A binder for this site had to cover a broad patch of nonpolar side chains while accommodating the acidic and basic groups scattered around it. The target, an antitoxin Xre/MbcA/ParS-like toxin-binding domain-containing protein from Burkholderiaceae, presented helices rich in alanine and aromatic residues, several loops, and a tail ending in tryptophan.

Target sequence: MNSADKSSAQSNGASAFDAALDFRERLLANSWPDESELLELLKRSDGADAQFDLALMRSNRVLLGVWSATRGRFLYPDFQLNDDGQFVPEVTVLLRILSADADDAGWRRAFWLYSPHALLDGRAPSSIFALDPMKVLEVATAEFNVSSDEGW

The starting design, a helical minibinder of 76 residues: SKKEFFKEFQKIQDKYFKKLFGAGDLTEEDMKNWVKELKDLYLKYSKLSPKVPEEFKNLLLNRSELSKVIYKEVQK

In silico complex, binder last:
Amino acid sequence: MNSADKSSAQSNGASAFDAALDFRERLLANSWPDESELLELLKRSDGADAQFDLALMRSNRVLLGVWSATRGRFLYPDFQLNDDGQFVPEVTVLLRILSADADDAGWRRAFWLYSPHALLDGRAPSSIFALDPMKVLEVATAEFNVSSDEGW
Amino acid sequence: SKKEFFKEFQKIQDKYFKKLFGAGDLTEEDMKNWVKELKDLYLKYSKLSPKVPEEFKNLLLNRSELSKVIYKEVQK
Repeated sequence: MNSADKSSAQSNGASAFDAALDFRERLLANSWPDESELLELLKRSDGADAQFDLALMRSNRVLLGVWSATRGRFLYPDFQLNDDGQFVPEVTVLLRILSADADDAGWRRAFWLYSPHALLDGRAPSSIFALDPMKVLEVATAEFNVSSDEGW
Repeated sequence: SKKEFFKEFQKIQDKYFKKLFGAGDLTEEDMKNWVKELKDLYLKYSKLSPKVPEEFKNLLLNRSELSKVIYKEVQK
């Protein structure tokens, strides 16, 4: 065993455990705002009088938050904001399609949003949502719509 | 049914993503259990529907590198 083999193992034959830790590090490398940072961004775009109850919005499933155990707080993935710092209107529709069942910490949905998707030519849904929200909704519907396949 | 398969899949993923990003920290044992639960799910539903292999690919193989590695471990 030598250093070259260890480097190759991380990229080529990494165990599932190493791949999980690598994915976590990549996802956490995103600079997602916490509550105070998001509220500040929203004040700049919606004015000083704007009031947002982020916990209530998470509870009502109109905002996705992910629980960061290391920071002891929710972080708010940035796919939900457009270039103007405003919520993308289609977030609510998307979150209903993705379903919050058994995902109170938000990471299952964040995983879907920030992972490459074949129907998006290998791009992550988060990378195109603000610019083409309808395409992301189409892909989510195709994947999560389980209404009729009883013979399955 | 597809609905039942999908709900069970999501429940497994939620449990282990909570460990990966949460206070419980994912361990190597947790990772082995994650693969095992997904393999058990795959085998259970593959007996019920010929569509399961393709759905499993769509949920894992063509996603992140983590998902690809999990998929390969399940198929062993």

All structures and binding outcomes described here were computed, not measured. Each mutant was made from the working design, meaning the best sequence up to that point, and was compared with it.

On a quick pass, Lys68 to Ser seemed neutral for predicted binding. This position in the binder's fourth helix made no steady contact with the target as either lysine or serine, so the charge probably mattered little to the interface. The starting sequence remained the working design.

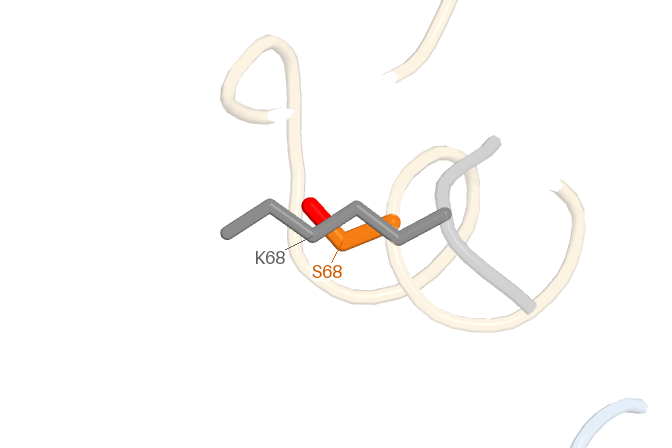
Binder Lys68 to Ser, with the old side chain in gray and the new one in orange; target residues, blue in close-ups, were too distant to be drawn here. Throughout, dashed lines are the polar contacts of just the one model drawn; the discussion ignores those that don't recur across predictions.

Computationally, the binder carrying Asn62 to Ile bound less favorably than the working design. The asparagine, in the loop before the fourth helix, had only grazed target Ala118, whereas isoleucine lay against target His117 and Ala118 and formed a backbone hydrogen bond with the latter. However, binder Arg63 lost its hold on His117, and binder Phe17 lost contact with target Trp107. The new contacts may have displaced more useful ones, and the mutation was dropped.

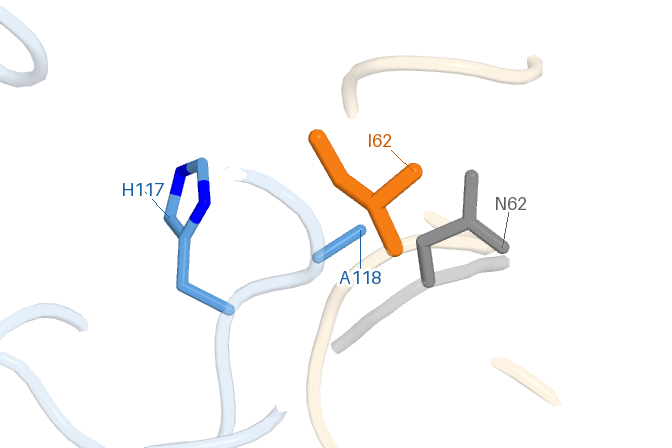
Binder Asn62 to Ile, beside target His117 and Ala118.

With Thr27 changed to Phe, binding was expected to persist essentially unchanged. Both side chains, in the loop after the binder's first helix, merely brushed target Phe17. The added ring apparently found little to rest against, and threonine stayed.

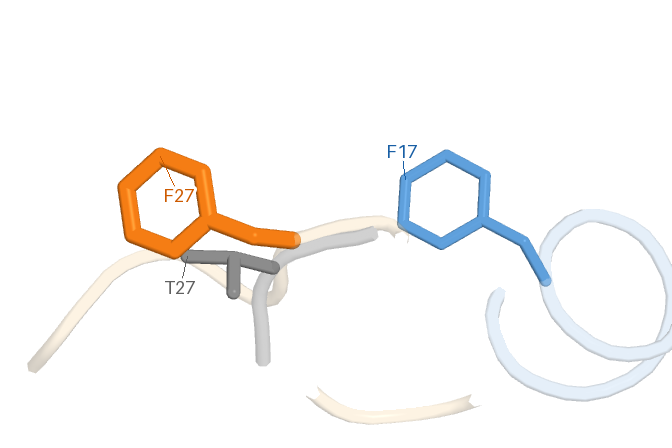
Binder Thr27 to Phe, near target Phe17.

The Asp14 to Ser mutant was predicted to be better able to bind the target. The aspartate, on the binder's first helix, had touched target Ala102 while holding its negative charge close to that of target Asp103. Serine kept the Ala102 contact and also met target Arg108, forming a hydrogen bond with it. Relief of charge repulsion, together with the new bond, was the likely explanation. Farther away, binder Phe6 gained contact with target Glu143, and binder Tyr45 with target Trp152. Ser14 entered the working design.

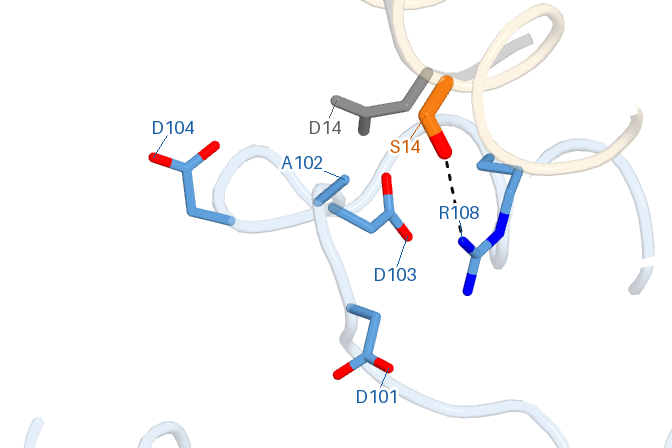
Binder Asp14 to Ser, with target Asp101, Ala102, Asp103, Asp104 and Arg108.

The sequence containing Phe17 to Leu, also in the binder's first helix, was modelled as binding more tightly. Leucine touched the same target residues as phenylalanine had, namely Trp107, Arg108 and Phe111, so its own contacts did not explain the gain. Binder Leu66 now reached Phe111 as well, which suggested that the smaller side chain let the surrounding nonpolar groups settle together. Leu17 was carried forward with Ser14.

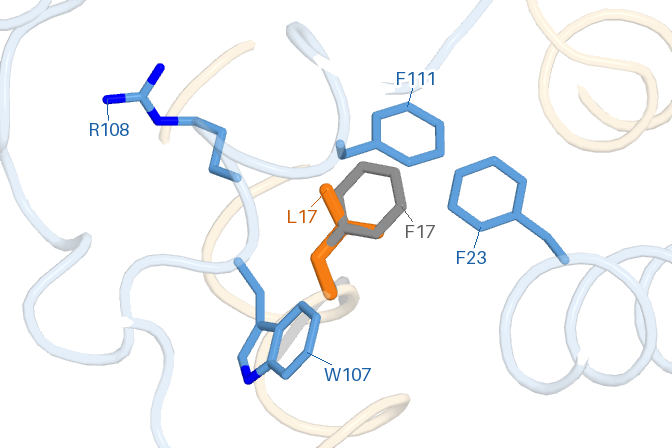
Binder Phe17 to Leu, among target Phe23, Trp107, Arg108 and Phe111.

Gln10 to Leu was flagged as probably making no difference to predicted affinity. The glutamine, on the first helix, had rested against target Arg108 and hydrogen bonded to it. Leucine gave up the bond but kept the contact and reached target Phe144. Binder Lys18 gained a salt bridge to target Asp103, while binder Ser14 lost contacts, including a hydrogen bond it made to the backbone of target Ala102 in the working design. Gains and losses seemed to cancel, and glutamine was retained.

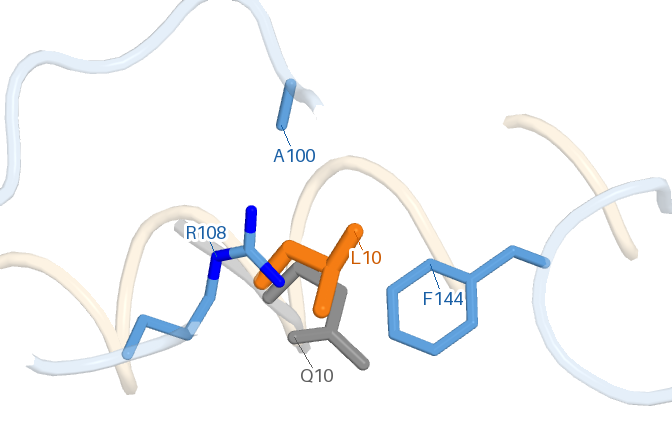
Binder Gln10 to Leu, with target Ala100, Arg108 and Phe144.

At first look, Leu20 to Phe seemed to hurt predicted binding severely. The leucine, near the end of the first helix, had fitted against target Ala20 and Arg24, and phenylalanine added target Leu21 to these. Around it, binder Phe21 lost target Leu28, binder Asp25 lost its salt bridge to Arg24, and the bond from Ser14 to the target backbone disappeared. The rigid ring may have been too bulky to lie against this target helix without shifting its neighbors. Leucine was kept.

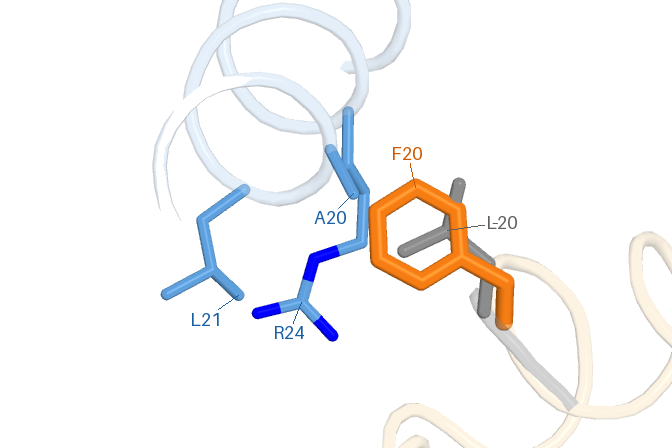
Binder Leu20 to Phe, against target Ala20, Leu21 and Arg24.

In the calculations, the binder carrying Phe5 to Met bound comparably to the working design. Either side chain, early in the first helix, lay against target Trp152, although binder Glu55 lost its contact with that tryptophan in the mutant. A flexible nonpolar group seemed an adequate substitute for the ring, but it offered no advantage and was not adopted.

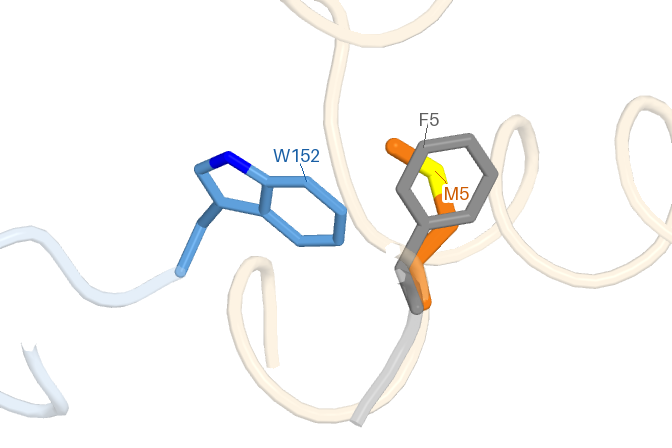
Binder Phe5 to Met, beside target Trp152.

When Leu66 was changed to Asp, binding was expected to weaken greatly. The leucine, on the fourth helix, had covered target Ala19, Ala20 and Phe111. Aspartate sat among the same residues and also touched target Phe23, but none of those side chains could pair with a charge. The cost of stripping water from a carboxylate in such a nonpolar place most likely drove the loss, and the mutation was rejected.

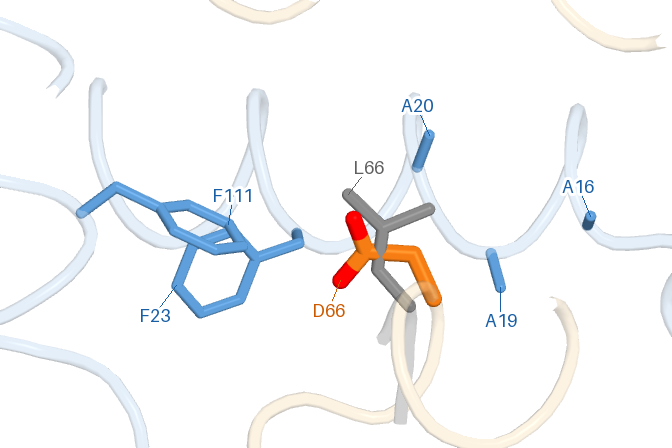
Binder Leu66 to Asp, with target Ala16, Ala19, Ala20, Phe23 and Phe111.

The Ser64 to Tyr mutation was predicted to leave the binder less able to bind. The serine, in the loop before the fourth helix, had been in light contact with target Phe23, Phe111, Ser115 and Pro116. Tyrosine settled against Pro116 alone, while neighboring binder Arg63 made new contacts with target Trp112 and Ser115. The loop may have had to rearrange to house the large ring. Serine stayed.

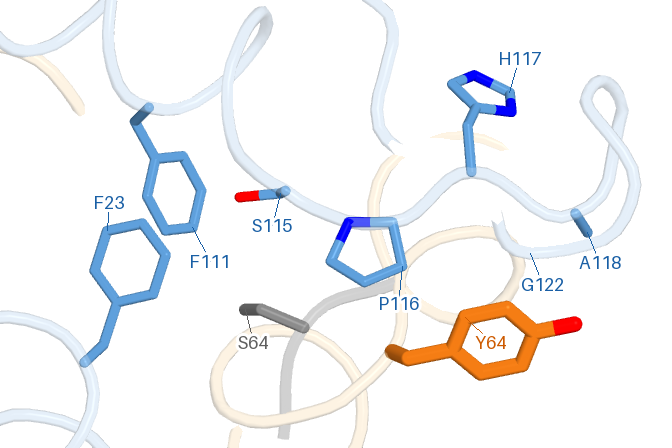
Binder Ser64 to Tyr, with target residues including Phe23, Phe111, Ser115 and Pro116.

The sequence containing Lys51 to Arg was computed to bind about as tightly as before. On the binder's third helix, lysine had touched target Gly151 and Trp152, and arginine touched only the tryptophan. The exchange preserved a long, positively charged side chain, which probably explained the lack of effect. The working design was unchanged.

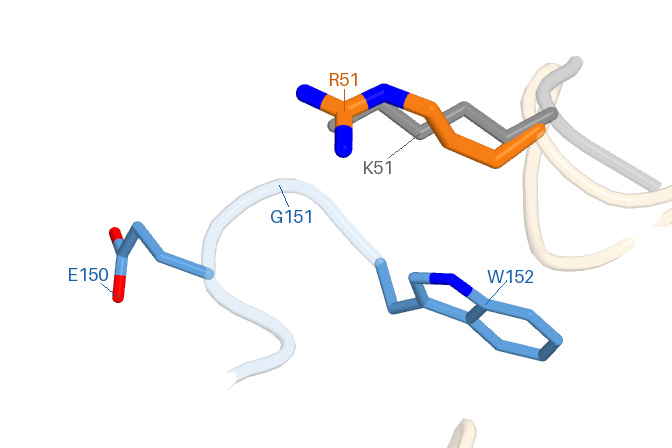
Binder Lys51 to Arg, near target Glu150, Gly151 and Trp152.

The prediction for Arg63 to His flagged a possible loss of affinity. From its loop, the arginine had lain against target His117, hydrogen bonded to it, and formed a salt bridge with target Glu143. Histidine touched target Trp112 and managed a hydrogen bond to Glu143, but the salt bridge and the His117 contacts were gone, and binder Leu59 also lost Glu143. A shorter, mostly uncharged side chain seemed unable to serve both partners, so arginine was retained.

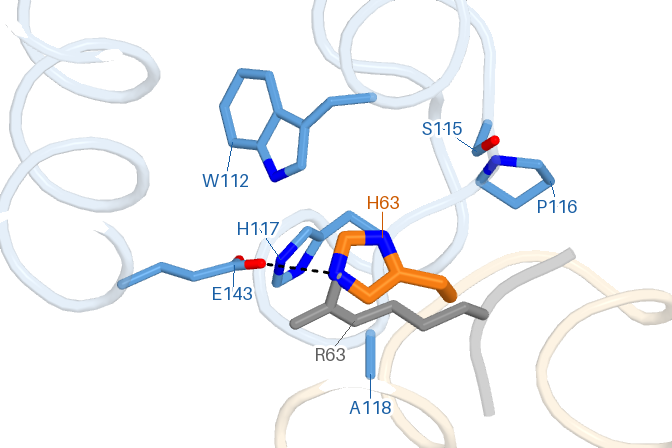
Binder Arg63 to His, with target residues including Trp112, His117 and Glu143.

A quick assessment of Ser64 to Val suggested that it hurt predicted binding. Valine made firmer contact with target Phe23 and Phe111 than serine had, but binder Leu66 lost Phe111 and binder Leu59 lost target Glu143. Taken with the tyrosine mutant, this implied that extra bulk at position 64 disturbed the surrounding fit, even when the side chain itself found nonpolar partners. The mutation was set aside.

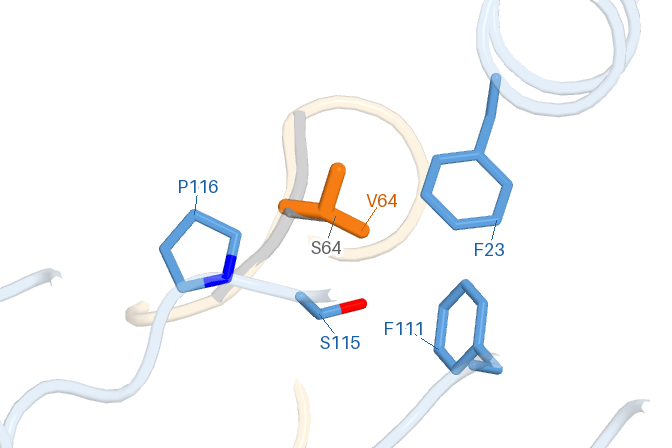
Binder Ser64 to Val, with target Phe23, Phe111, Ser115 and Pro116.

Computationally, the binder carrying Gln10 to Met bound on a par with the working design. Like leucine at this position, methionine stayed against target Arg108 and exchanged the hydrogen bond for contact with target Phe144. The trade again appeared even, and it was not carried forward.

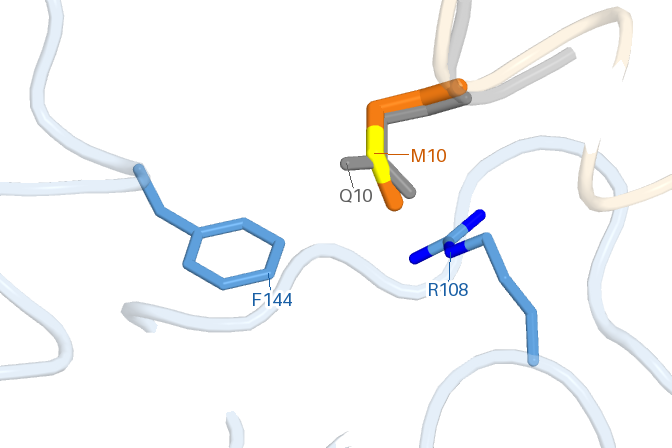
Binder Gln10 to Met, beside target Arg108 and Phe144.

With Arg63 changed to Ile, the hold on the target was expected to weaken. Isoleucine made nonpolar contact with target Phe111, Trp112 and His117, but could supply neither the hydrogen bond to His117 nor the salt bridge to target Glu143. Binder Leu59 again lost Glu143. Both replacements thus pointed to the value of arginine's reach and charge, and it stayed in place.

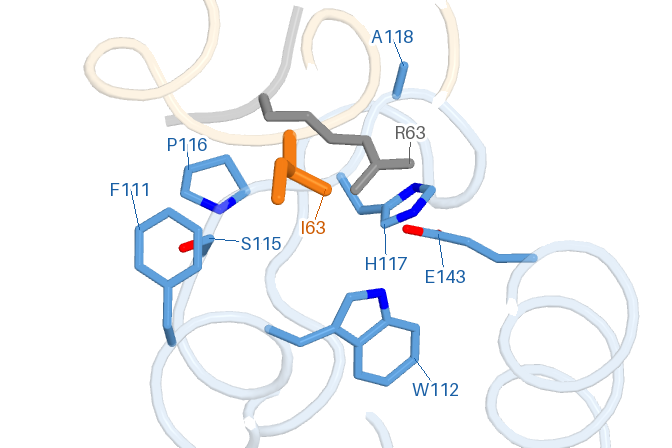
Binder Arg63 to Ile, with target residues including Phe111, Trp112, His117 and Glu143.

The Gln10 to Glu mutant was predicted to be about as able to bind as the working design. Glutamate turned the hydrogen bond with target Arg108 into a salt bridge, but binder Ser14 lost its bonds to both Arg108 and the backbone of target Ala102. The two binder positions may have been competing for the same arginine, leaving no net benefit. Glutamine remained.

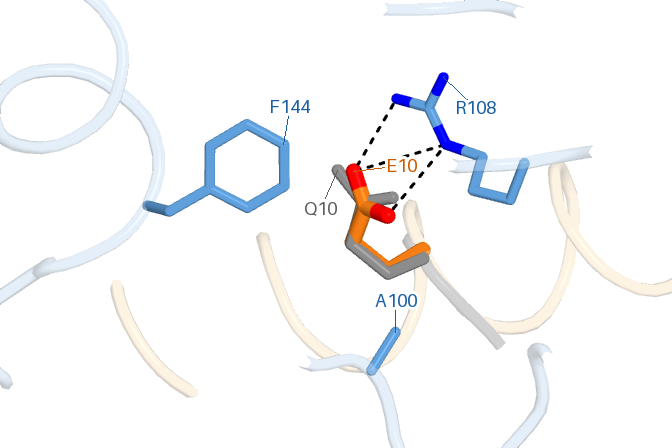
Binder Gln10 to Glu, with target Ala100, Arg108 and Phe144.

The sequence containing Phe6 to Lys bound with much the same modelled tightness. The ring, on the first helix, had lain across target Glu143, Phe144 and Val146. Lysine kept the Val146 contact and hydrogen bonded to the backbone of Glu143, while binder Gln10 took up contact with Phe144. These adjustments plausibly made up for the missing ring, but the mutation was not kept.

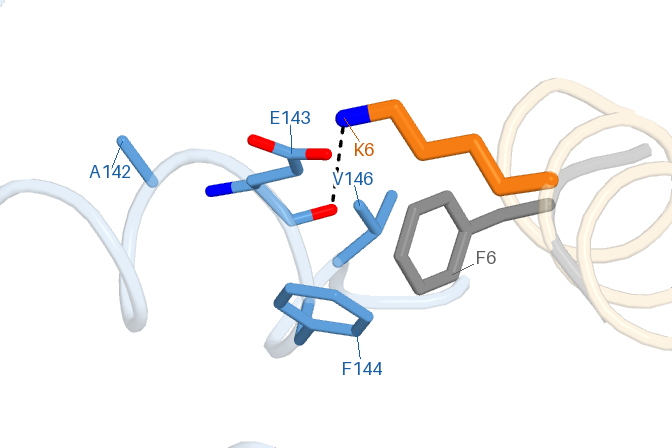
Binder Phe6 to Lys, with target Ala142, Glu143, Phe144 and Val146.

Lys18 to Tyr was flagged for a possible gain in predicted affinity. The lysine, on the first helix, had touched only target Ala105, whereas tyrosine also reached target Trp67. Nearby, the backbone of binder Gly22 hydrogen bonded to that of target Ala69, and the backbone of binder Gly24 bonded to target Arg24. The ring probably helped by extending the nonpolar interface. Binder Phe21 gained target Phe111 but lost target Leu28, and binder Asp25 lost its salt bridge to Arg24. The same losses had accompanied Leu20 to Phe, so they were unlikely to explain that mutant's steep decline by themselves. Tyr18 joined the working design.

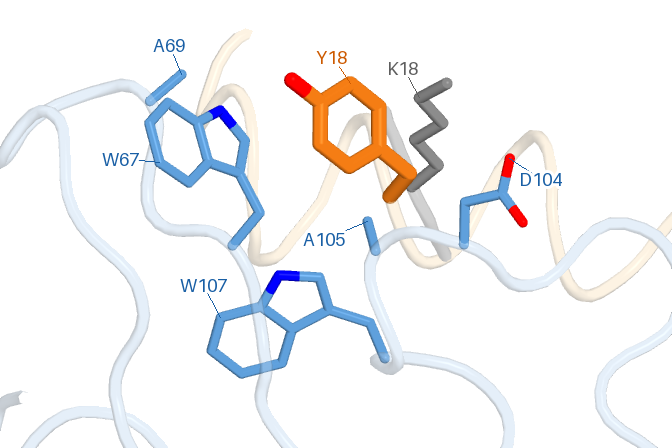
Binder Lys18 to Tyr, with target Trp67, Ala69, Asp104, Ala105 and Trp107.

The best design overall combined Asp14 to Ser, Phe17 to Leu and Lys18 to Tyr. It was predicted to bind far better than the starting sequence, and its interface was modelled with confidence.

Final sequence: SKKEFFKEFQKIQSKYLYKLFGAGDLTEEDMKNWVKELKDLYLKYSKLSPKVPEEFKNLLLNRSELSKVIYKEVQK

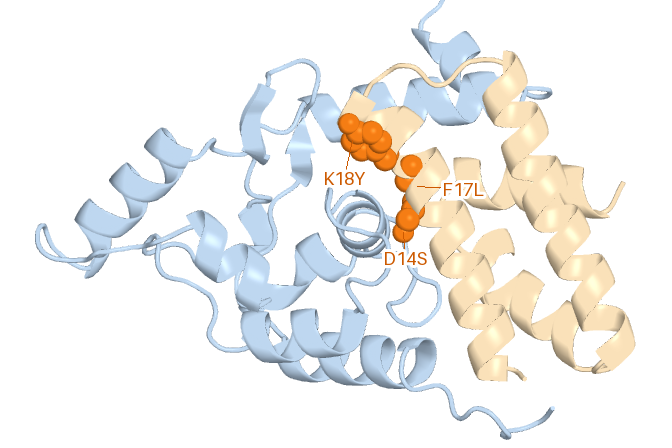
The whole final complex, with the target in pale blue, the binder in pale orange, and binder Ser14, Leu17 and Tyr18 as orange spheres.

The predictions favored a nonpolar center with side chains of closely matched size. Binder Leu17, Leu20 and Leu66 covered the target helices around Ala19, Ala20 and Phe111, together with binder Phe21, which was never varied. Leucine was preferred to phenylalanine at both 17 and 20, while an aromatic ring paid off at 18, within reach of target Trp67. Around that center, the predictions favored a small, neutral hydrogen bonding residue at binder position 14, a small serine at 64, and an arginine at 63 spanning target His117 and Glu143. Binder positions 5, 6, 10 and 51 touched the target but tolerated the replacements tried, as did the more peripheral 27 and 68.

The changes most strongly disfavored were a negative charge at binder position 66 and a bulky ring at 20. The predictions also argued against an acid at 14 beside target Asp103, and against isoleucine at 62, larger residues at 64 or the loss of Arg63, since new contacts made by that binder loop repeatedly came at the expense of existing ones.